# Design review: a minibinder for a homing endonuclease zinc-binding loop region

The target is the zinc-binding loop region of a homing endonuclease domain-containing protein from *Crassostrea gigas*.

Target sequence: MEDFFEQLRLRILEKSEIQGGPGGCFVWKGATTAHGYGVLRVRWPEEGPKFERVHRAILMAQMRLTRSQFPGGNLEVSHLCHKKLCVNAAHLVLETHEVNQERNHCKAQGFCCRAHHPHCILPCN

Starting binder sequence, 76 residues: QSMKEVLEDLIKKLPDGSRGKKIIKDMYNKLIKNGDFSKKQKKVLKKIAIKLLKEYGDQSDSLFDLFNALIDHLSQ

Every structure and every binding effect described here is a computational prediction, not a laboratory measurement.

## Step 1: D58E

This change lengthened an acidic side chain near the end of the binder's third helix, and predicted binding became much weaker. The starting design, the incumbent at this point, was kept. D58 had hydrogen-bonded to the target's T33 and packed against T33 and H35, all in a target loop. E58 kept the T33 hydrogen bond, added hydrogen bonds to H35's side chain and backbone, and packed against H35 and Y37. On paper that is a richer set of contacts, so the contacts do not explain the loss. Glutamate has the same charge as aspartate but is longer, and the extra length may fit this loop poorly.

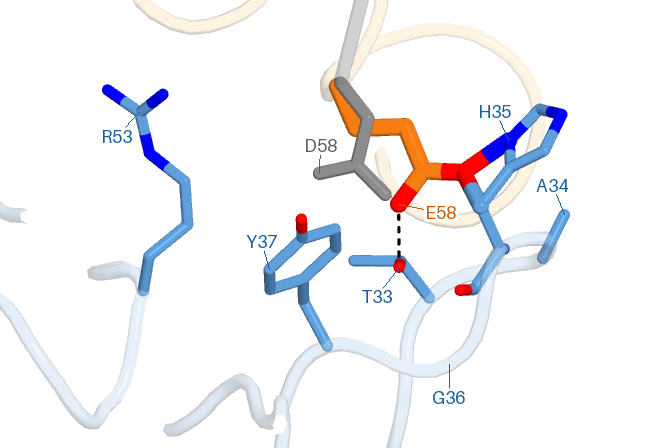
Close-up of D58E near the target's T33, H35 and Y37, with the old side chain in gray, the new one in orange and the target's residues in blue. In every panel, a dashed line is a polar contact in that particular model; some don't hold up in repeat predictions, and the text doesn't count them.

## Step 2: D65E

The same kind of swap, aspartate to glutamate, was made on the fourth helix, and here the model predicted stronger binding. D65E became part of the incumbent. D65 had formed a salt bridge with R67, a residue in one of the target's helices, and E65 formed the same salt bridge. The kind of contact did not change, so the contact list alone does not account for the gain. One plausible reason is that the longer acidic chain reaches the arginine more comfortably.

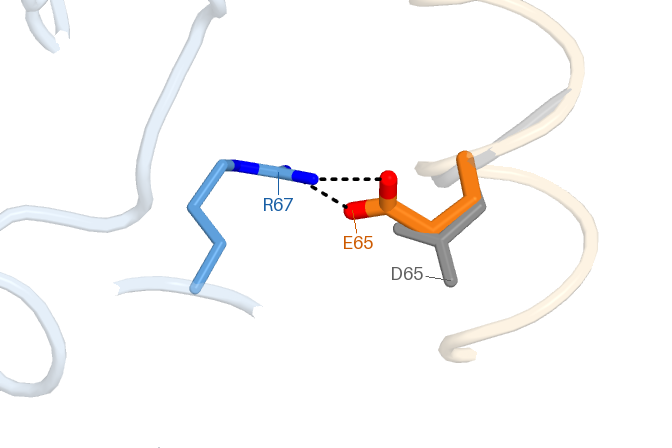
Close-up of D65E beside the target's R67.

## Step 3: F64Y

Adding a hydroxyl group to the aromatic ring at position 64, on the fourth helix, made the design far less likely to bind, by the model. The incumbent stayed as it was, with D65E its only change from the start. F64 had packed against the target's F51, E52 and R53, three neighboring residues on one strand. With Y64 the model no longer settled on a trustworthy arrangement of the two proteins, so no new contacts can be read with confidence. Tyrosine keeps the ring but adds size and polarity, and one or both may be poorly tolerated at this spot.

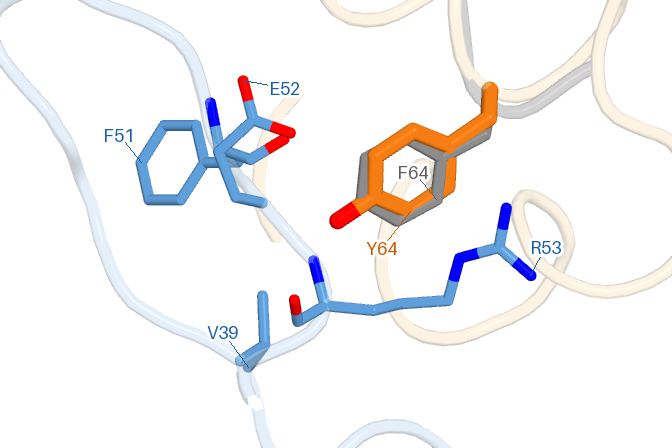
Close-up of F64Y near the target's F51, E52 and R53.

## Step 4: F64L

Here the phenylalanine at position 64 gave way to leucine, which is also greasy but smaller and without a ring. Predicted binding fell sharply, and F64 was retained. The packing against the target's F51, E52 and R53 shrank to slight contact with F51 and R53. Elsewhere, the binder's D58 picked up a hydrogen bond to the target's H35, but this came nowhere near offsetting the loss. The likely reason is that leucine fills less of the space the aromatic ring had occupied.

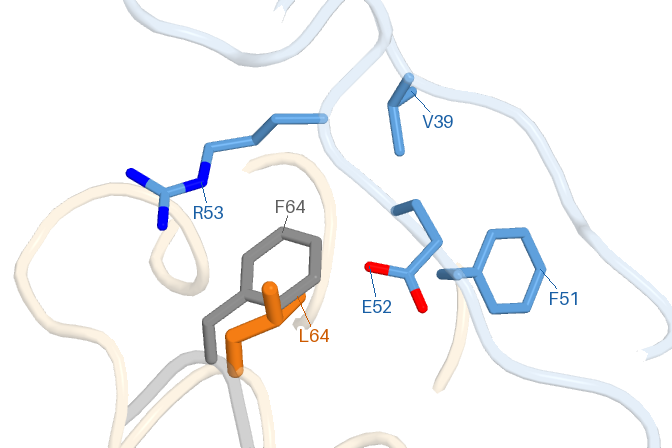
Close-up of F64L near the target's F51, E52 and R53.

## Step 5: N68E

This change put a negatively charged side chain in place of a neutral amide, one helical turn along from F64. The model judged the result much less likely to bind, and the incumbent kept N68. That asparagine had packed against the target's K50 and F51, and its side chain had hydrogen-bonded to the backbone of F51. With E68 the model gave no binding arrangement it was sure of, so what replaced those contacts is unknown. A nearby lysine might seem to invite an acid, yet the prediction went the other way. Glutamate is both longer and charged, and either property could have disturbed the fit that the amide had made.

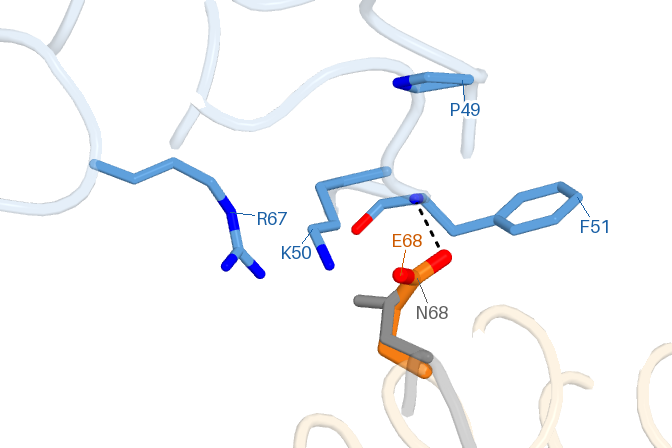
Close-up of N68E near the target's K50 and F51.

## Step 6: K51R

Lysine 51, on the third helix, was exchanged for arginine, and predicted binding was essentially unchanged. The incumbent was not replaced. Neither the lysine nor the arginine held a lasting contact with the target. Both side chains are positively charged, and swapping one for the other away from the interface would be expected to matter little.

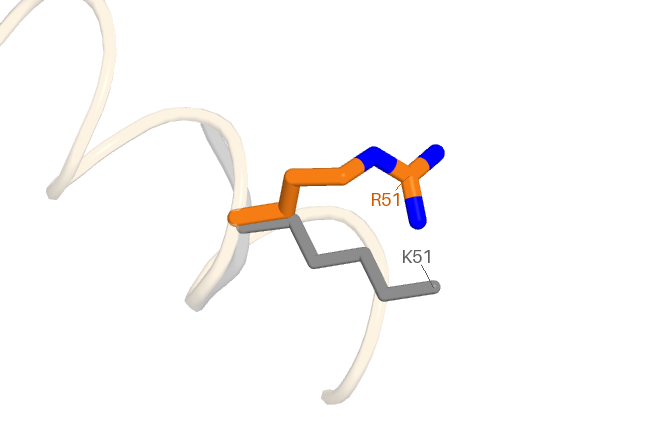
Close-up of K51R, where no target residue lies close enough to be drawn.

## Step 7: L63I

Leucine 63 sits next to F64 in the sequence. Replacing it with isoleucine left predicted binding about where it had been, and the leucine stayed. Neither side chain made a dependable contact with the target. The two are equally greasy and equal in size, differing only in where the chain branches, which fits the flat result. In this model the binder's D58 also gained a hydrogen bond to the target's H35, and the prediction did not move with it.

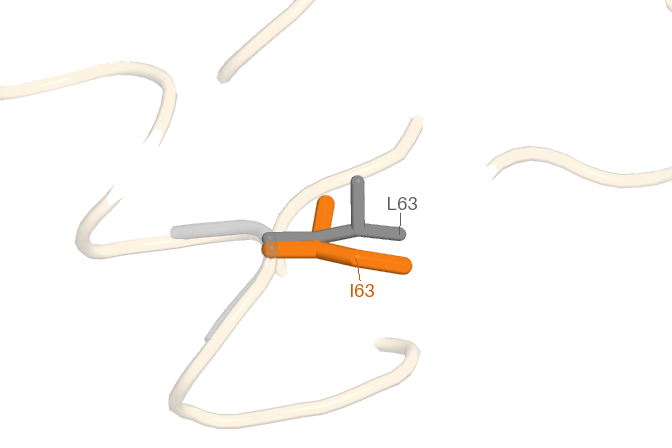
Close-up of L63I, where no target residue lies close enough to be drawn.

## Step 8: K46Q

This change removed a positive charge from the third helix, and the model saw no real difference in binding. K46 remained in the incumbent. It had sat close to the target's R41, which is also positively charged, an arrangement that looks unfavorable. Q46 relieved that pairing but made only slight contact with R41. The binder's D58 again gained a hydrogen bond to the target's H35, also without visible benefit. The lysine's repulsion may have been weak to begin with, perhaps because both side chains are long and flexible.

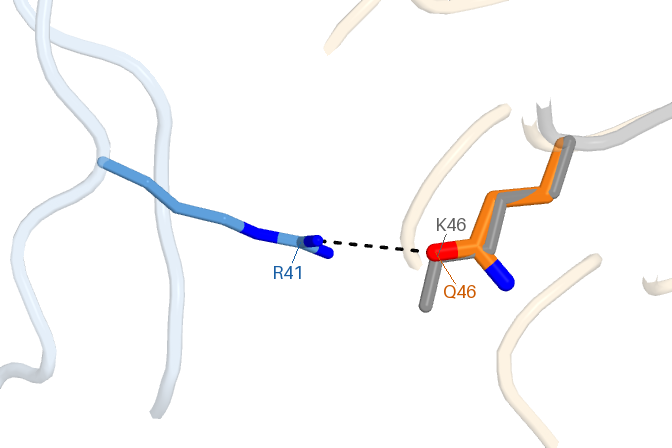
Close-up of K46Q near the target's R41.

## Step 9: F64M

Methionine, a long, flexible and greasy side chain, was placed at position 64, and predicted binding became much weaker. The incumbent kept its phenylalanine. Where F64 had packed against the target's F51, E52 and R53, M64 packed only against R53. The binder's D58 gained a hydrogen bond to the target's H35 and packing against Y37, but those additions did not rescue the design. Methionine is greasy enough for the site, so the more likely shortfall is the missing flat ring and the contact it had made with F51.

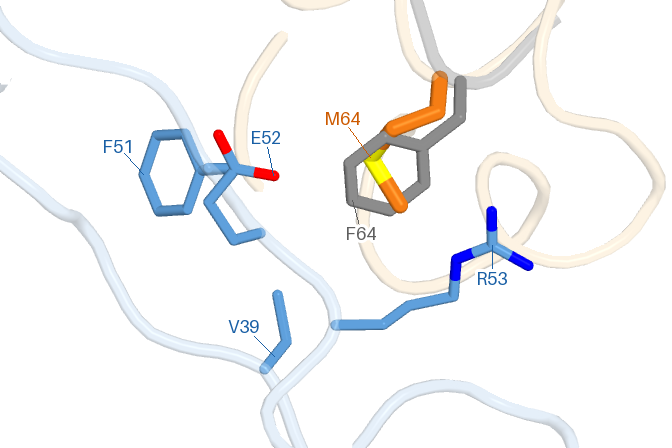
Close-up of F64M near the target's F51, E52 and R53.

## Step 10: D58E

The change from step 1 was repeated, now in an incumbent that carried E65. Predicted binding was again weaker, this time by a plain margin rather than a large one, and D58 was kept. D58 had hydrogen-bonded to the target's T33 and packed against T33 and H35. E58 packed more widely, against T33, H35, Y37 and R53, but the hydrogen bond to T33 was gone. That loss may have contributed, though it cannot be the whole account, since in step 1 the bond survived and the design still fared badly. The extra length of glutamate is the feature common to both results.

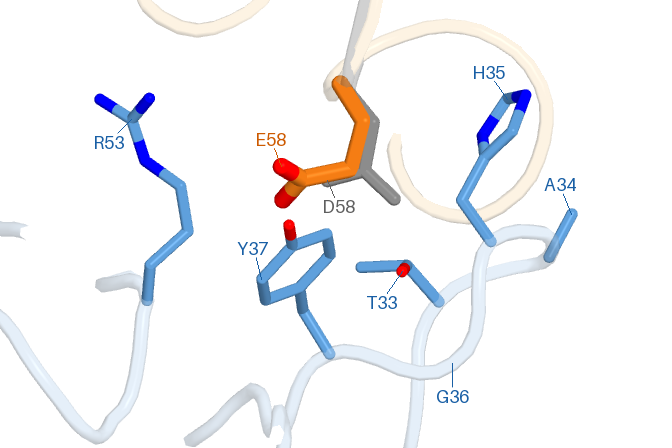
Close-up of D58E, in the design carrying E65, near the target's T33, H35, Y37 and R53.

## Step 11: K54F

A charged lysine on the third helix was replaced by phenylalanine, and the design became more likely to bind, by the model. The incumbent now carried both D65E and K54F. K54 had packed against the target's V39, while its backbone shared a hydrogen bond with the backbone of A34. F54 kept that backbone bond and packed against A31, T32, V39 and F51. The binder's D58 also gained a hydrogen bond to the target's H35 and packing against Y37. The probable reason is that a greasy ring suits a surface containing alanine, valine and phenylalanine better than a charged chain does.

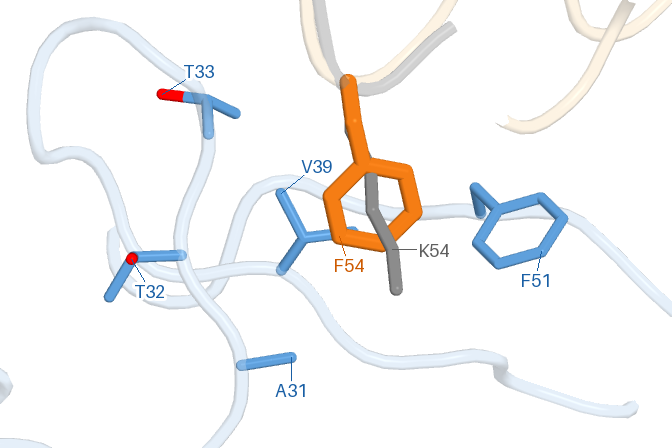
Close-up of K54F near the target's A31, T32, V39 and F51.

## Step 12: F54Y

Tyrosine was tried in place of the new phenylalanine, and predicted binding was much the same, so F54 stayed. Y54 still packed against the target's T32, V39 and F51 but no longer against A31, and the backbone hydrogen bond with A34 was intact. The aromatic ring appears to supply most of what this position needs, with the added hydroxyl neither helping nor hurting noticeably. Position 64 had shown no such tolerance for the same swap.

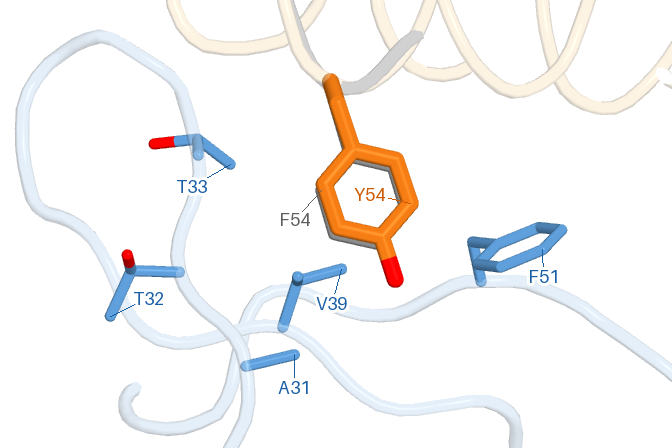
Close-up of F54Y near the target's A31, T32, V39 and F51.

## Step 13: D58Y

Swapping the small acid at position 58 for a bulky aromatic made predicted binding far weaker, and the aspartate was retained. In the incumbent, D58 had hydrogen-bonded to the target's T33 and to both the side chain and the backbone of H35, and had packed against T33, H35 and Y37. Y58 kept only a hydrogen bond to H35 and packing against that same residue. Tyrosine is much larger than aspartate and carries no charge, so it probably could not take over the same compact set of contacts.

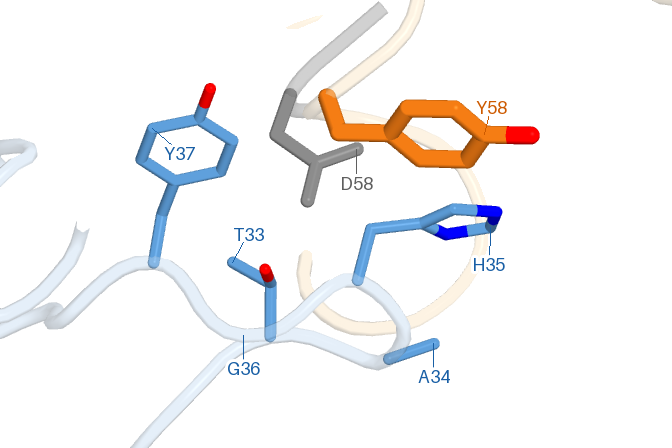
Close-up of D58Y near the target's T33, H35 and Y37.

## Step 14: F64I

Isoleucine at position 64 left the design much less likely to bind, by the model, and F64 was kept. The packing of the phenylalanine against the target's F51, E52 and R53 dwindled to minor contact with F51 and R53, much as it had with leucine. Isoleucine is greasy but smaller than phenylalanine and has no ring, which probably leaves the space beside F51 underfilled.

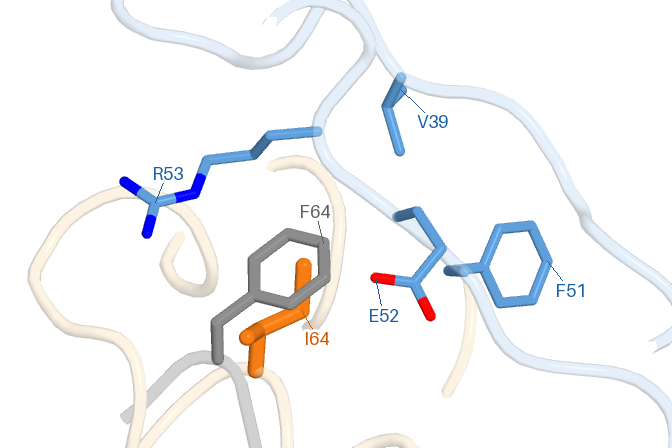
Close-up of F64I near the target's F51, E52 and R53.

## Step 15: F54E

This change put a negative charge where the aromatic ring of F54 had been, and predicted binding dropped by a large margin. F54 stayed in the incumbent. All of its side-chain packing against the target's A31, T32, V39 and F51 disappeared. Only the backbone hydrogen bond with A34 remained, which shows that this bond was not enough to hold up the prediction. The binder's D58 also lost its hydrogen bond to the target's H35 and its packing against Y37. A charged side chain is a poor match for a largely greasy patch, and that is the likeliest reason for the fall.

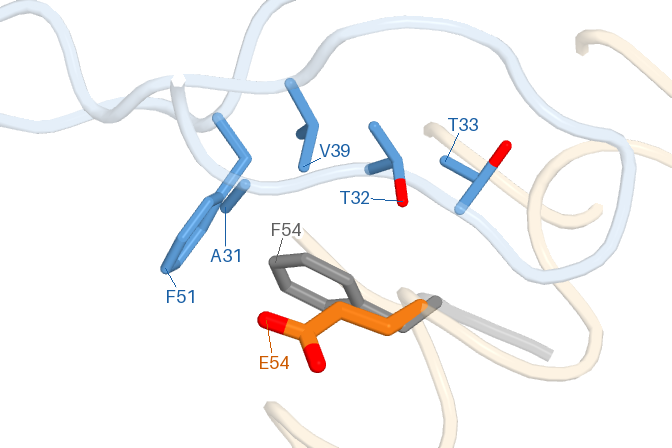
Close-up of F54E near the target's A31, T32, V39 and F51.

## Step 16: E65A

Cutting the glutamate at position 65 back to alanine gave weaker predicted binding, by a plain margin, and E65 was kept. It had formed a salt bridge with the target's R67 while lying close to the target's E52, which has the same negative charge. A65 made no reliable contact with the target at all. Removing the acid therefore relieved one unfavorable pairing and gave up one favorable one. The result suggests that the salt bridge was worth more than the repulsion cost.

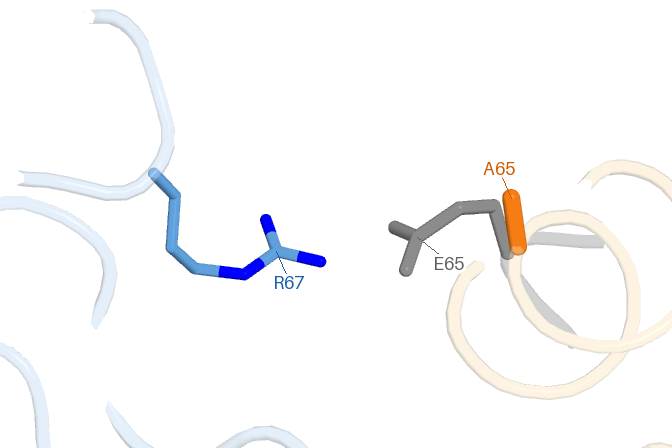
Close-up of E65A near the target's R67.

## Step 17: Q59A

Glutamine 59, next to D58 on the third helix, was trimmed to alanine, with no meaningful change in predicted binding. The incumbent stayed as it was. Neither side chain held a consistent contact with the target, so there was little for the shorter residue to lose.

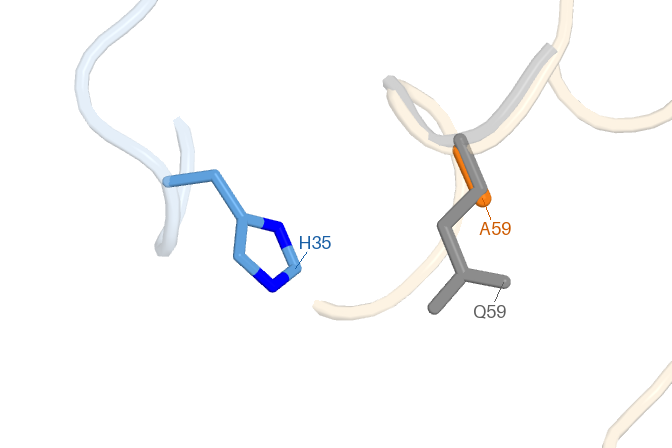
Close-up of Q59A near the target's H35.

## Step 18: D58S

Serine, smaller than aspartate and uncharged, was placed at position 58, and predicted binding became much weaker. D58 remained. S58 kept the hydrogen bond to the target's T33 and still packed against T33, H35 and Y37, but both hydrogen bonds to H35, at its side chain and at its backbone, were gone. Serine can form hydrogen bonds, so polarity alone does not seem to be enough here. The missing negative charge and the shorter reach are both possible reasons, and this change cannot separate them.

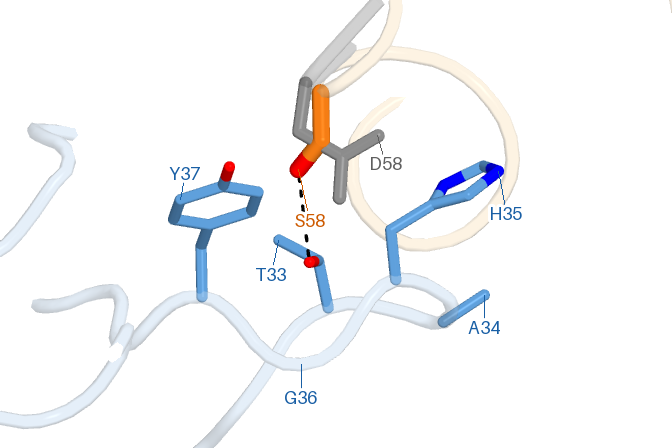
Close-up of D58S near the target's T33, H35 and Y37.

## Step 19: Q59E

A negative charge was introduced at position 59, beside D58, and predicted binding held level, so Q59 was kept. E59 made only slight contact with the target's H35, where the glutamine had made none that lasted. At the same time the binder's D58 lost its hydrogen bond to H35. The small gain and the small loss may have balanced, but the contacts do not settle the point.

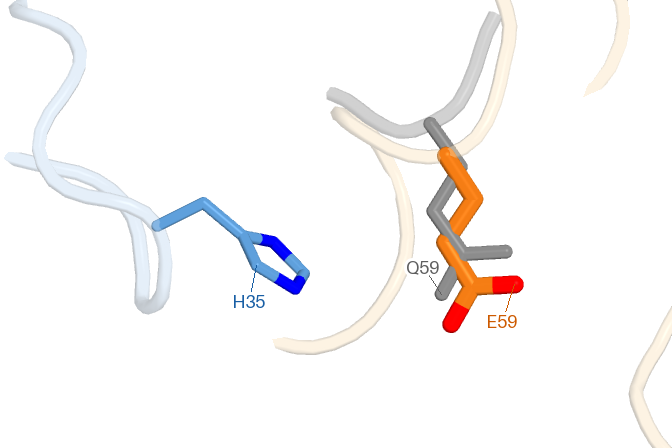
Close-up of Q59E near the target's H35.

## The resulting design

The best design by prediction was the incumbent left by step 11, which differs from the start by K54F and D65E. The model rates it far more likely to bind than the starting design, and its predicted interface is a confident one. Whether it binds in reality is unknown.

Final binder sequence: QSMKEVLEDLIKKLPDGSRGKKIIKDMYNKLIKNGDFSKKQKKVLKKIAIKLLFEYGDQSDSLFELFNALIDHLSQ

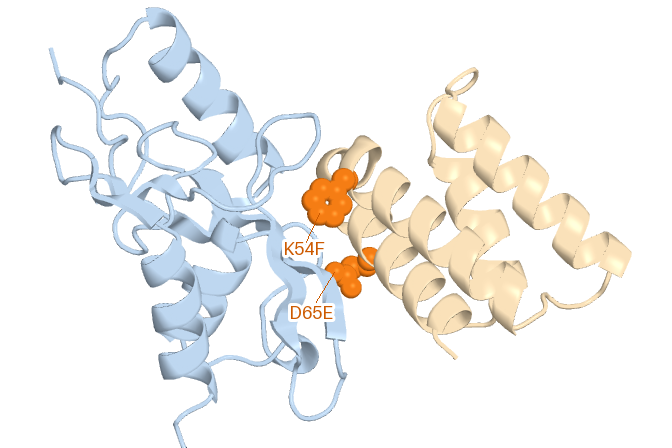
The whole predicted complex, with the target in pale blue, the binder in pale orange, and the changed side chains F54 and E65 as orange spheres.

## What this target wants from a binder

The predictions favor a binder that presents two neighboring helices to the target, with greasy side chains gathered around the target's F51 and polar or acidic ones around them.

Position 64 was the least forgiving of those tested. Phenylalanine packed against the target's F51, E52 and R53, and tyrosine, leucine, methionine and isoleucine were all predicted to be far worse. The model favors an aromatic ring without a polar group here, and smaller or more flexible greasy residues are best avoided.

Position 54 also favors an aromatic ring, but with more latitude. Phenylalanine was predicted to be better than lysine, tyrosine was about as good as phenylalanine, and glutamate was far worse. The ring lies against the target's A31, T32, V39 and F51, so a negative charge is the thing to avoid.

Position 58 favors aspartate, which faces the target's T33, H35 and Y37. Glutamate, tyrosine and serine were all predicted to be weaker. A short acid seems to be wanted, although the contacts did not always show why. Glutamate kept or even widened its contacts and still lost ground, so a longer contact list at this loop should not be taken as a sign of better binding. The hydrogen bond between D58 and H35 also came and went in several models while the prediction stayed level.

Position 65 favors an acid that can pair with the target's R67. Glutamate was predicted to be better than aspartate, and alanine was worse than glutamate. Nearby, position 68 favors asparagine over glutamate, though only that one replacement was tried.

Positions 46, 51, 59 and 63 changed little with the substitutions tested, so they look like places where other needs, such as solubility, could guide the choice. Only mild swaps were tried at 51 and 63, which limits how far that freedom can be assumed.

Several other binder residues appear important in the final model but were never varied. I50, L53 and I71 pack against the target's F51, D61 forms salt bridges with R53 and R56, and D72 forms one with K50. Their chemistry fits the same pattern, greasy toward F51 and acidic toward the target's basic residues, but their individual worth remains untested even by prediction.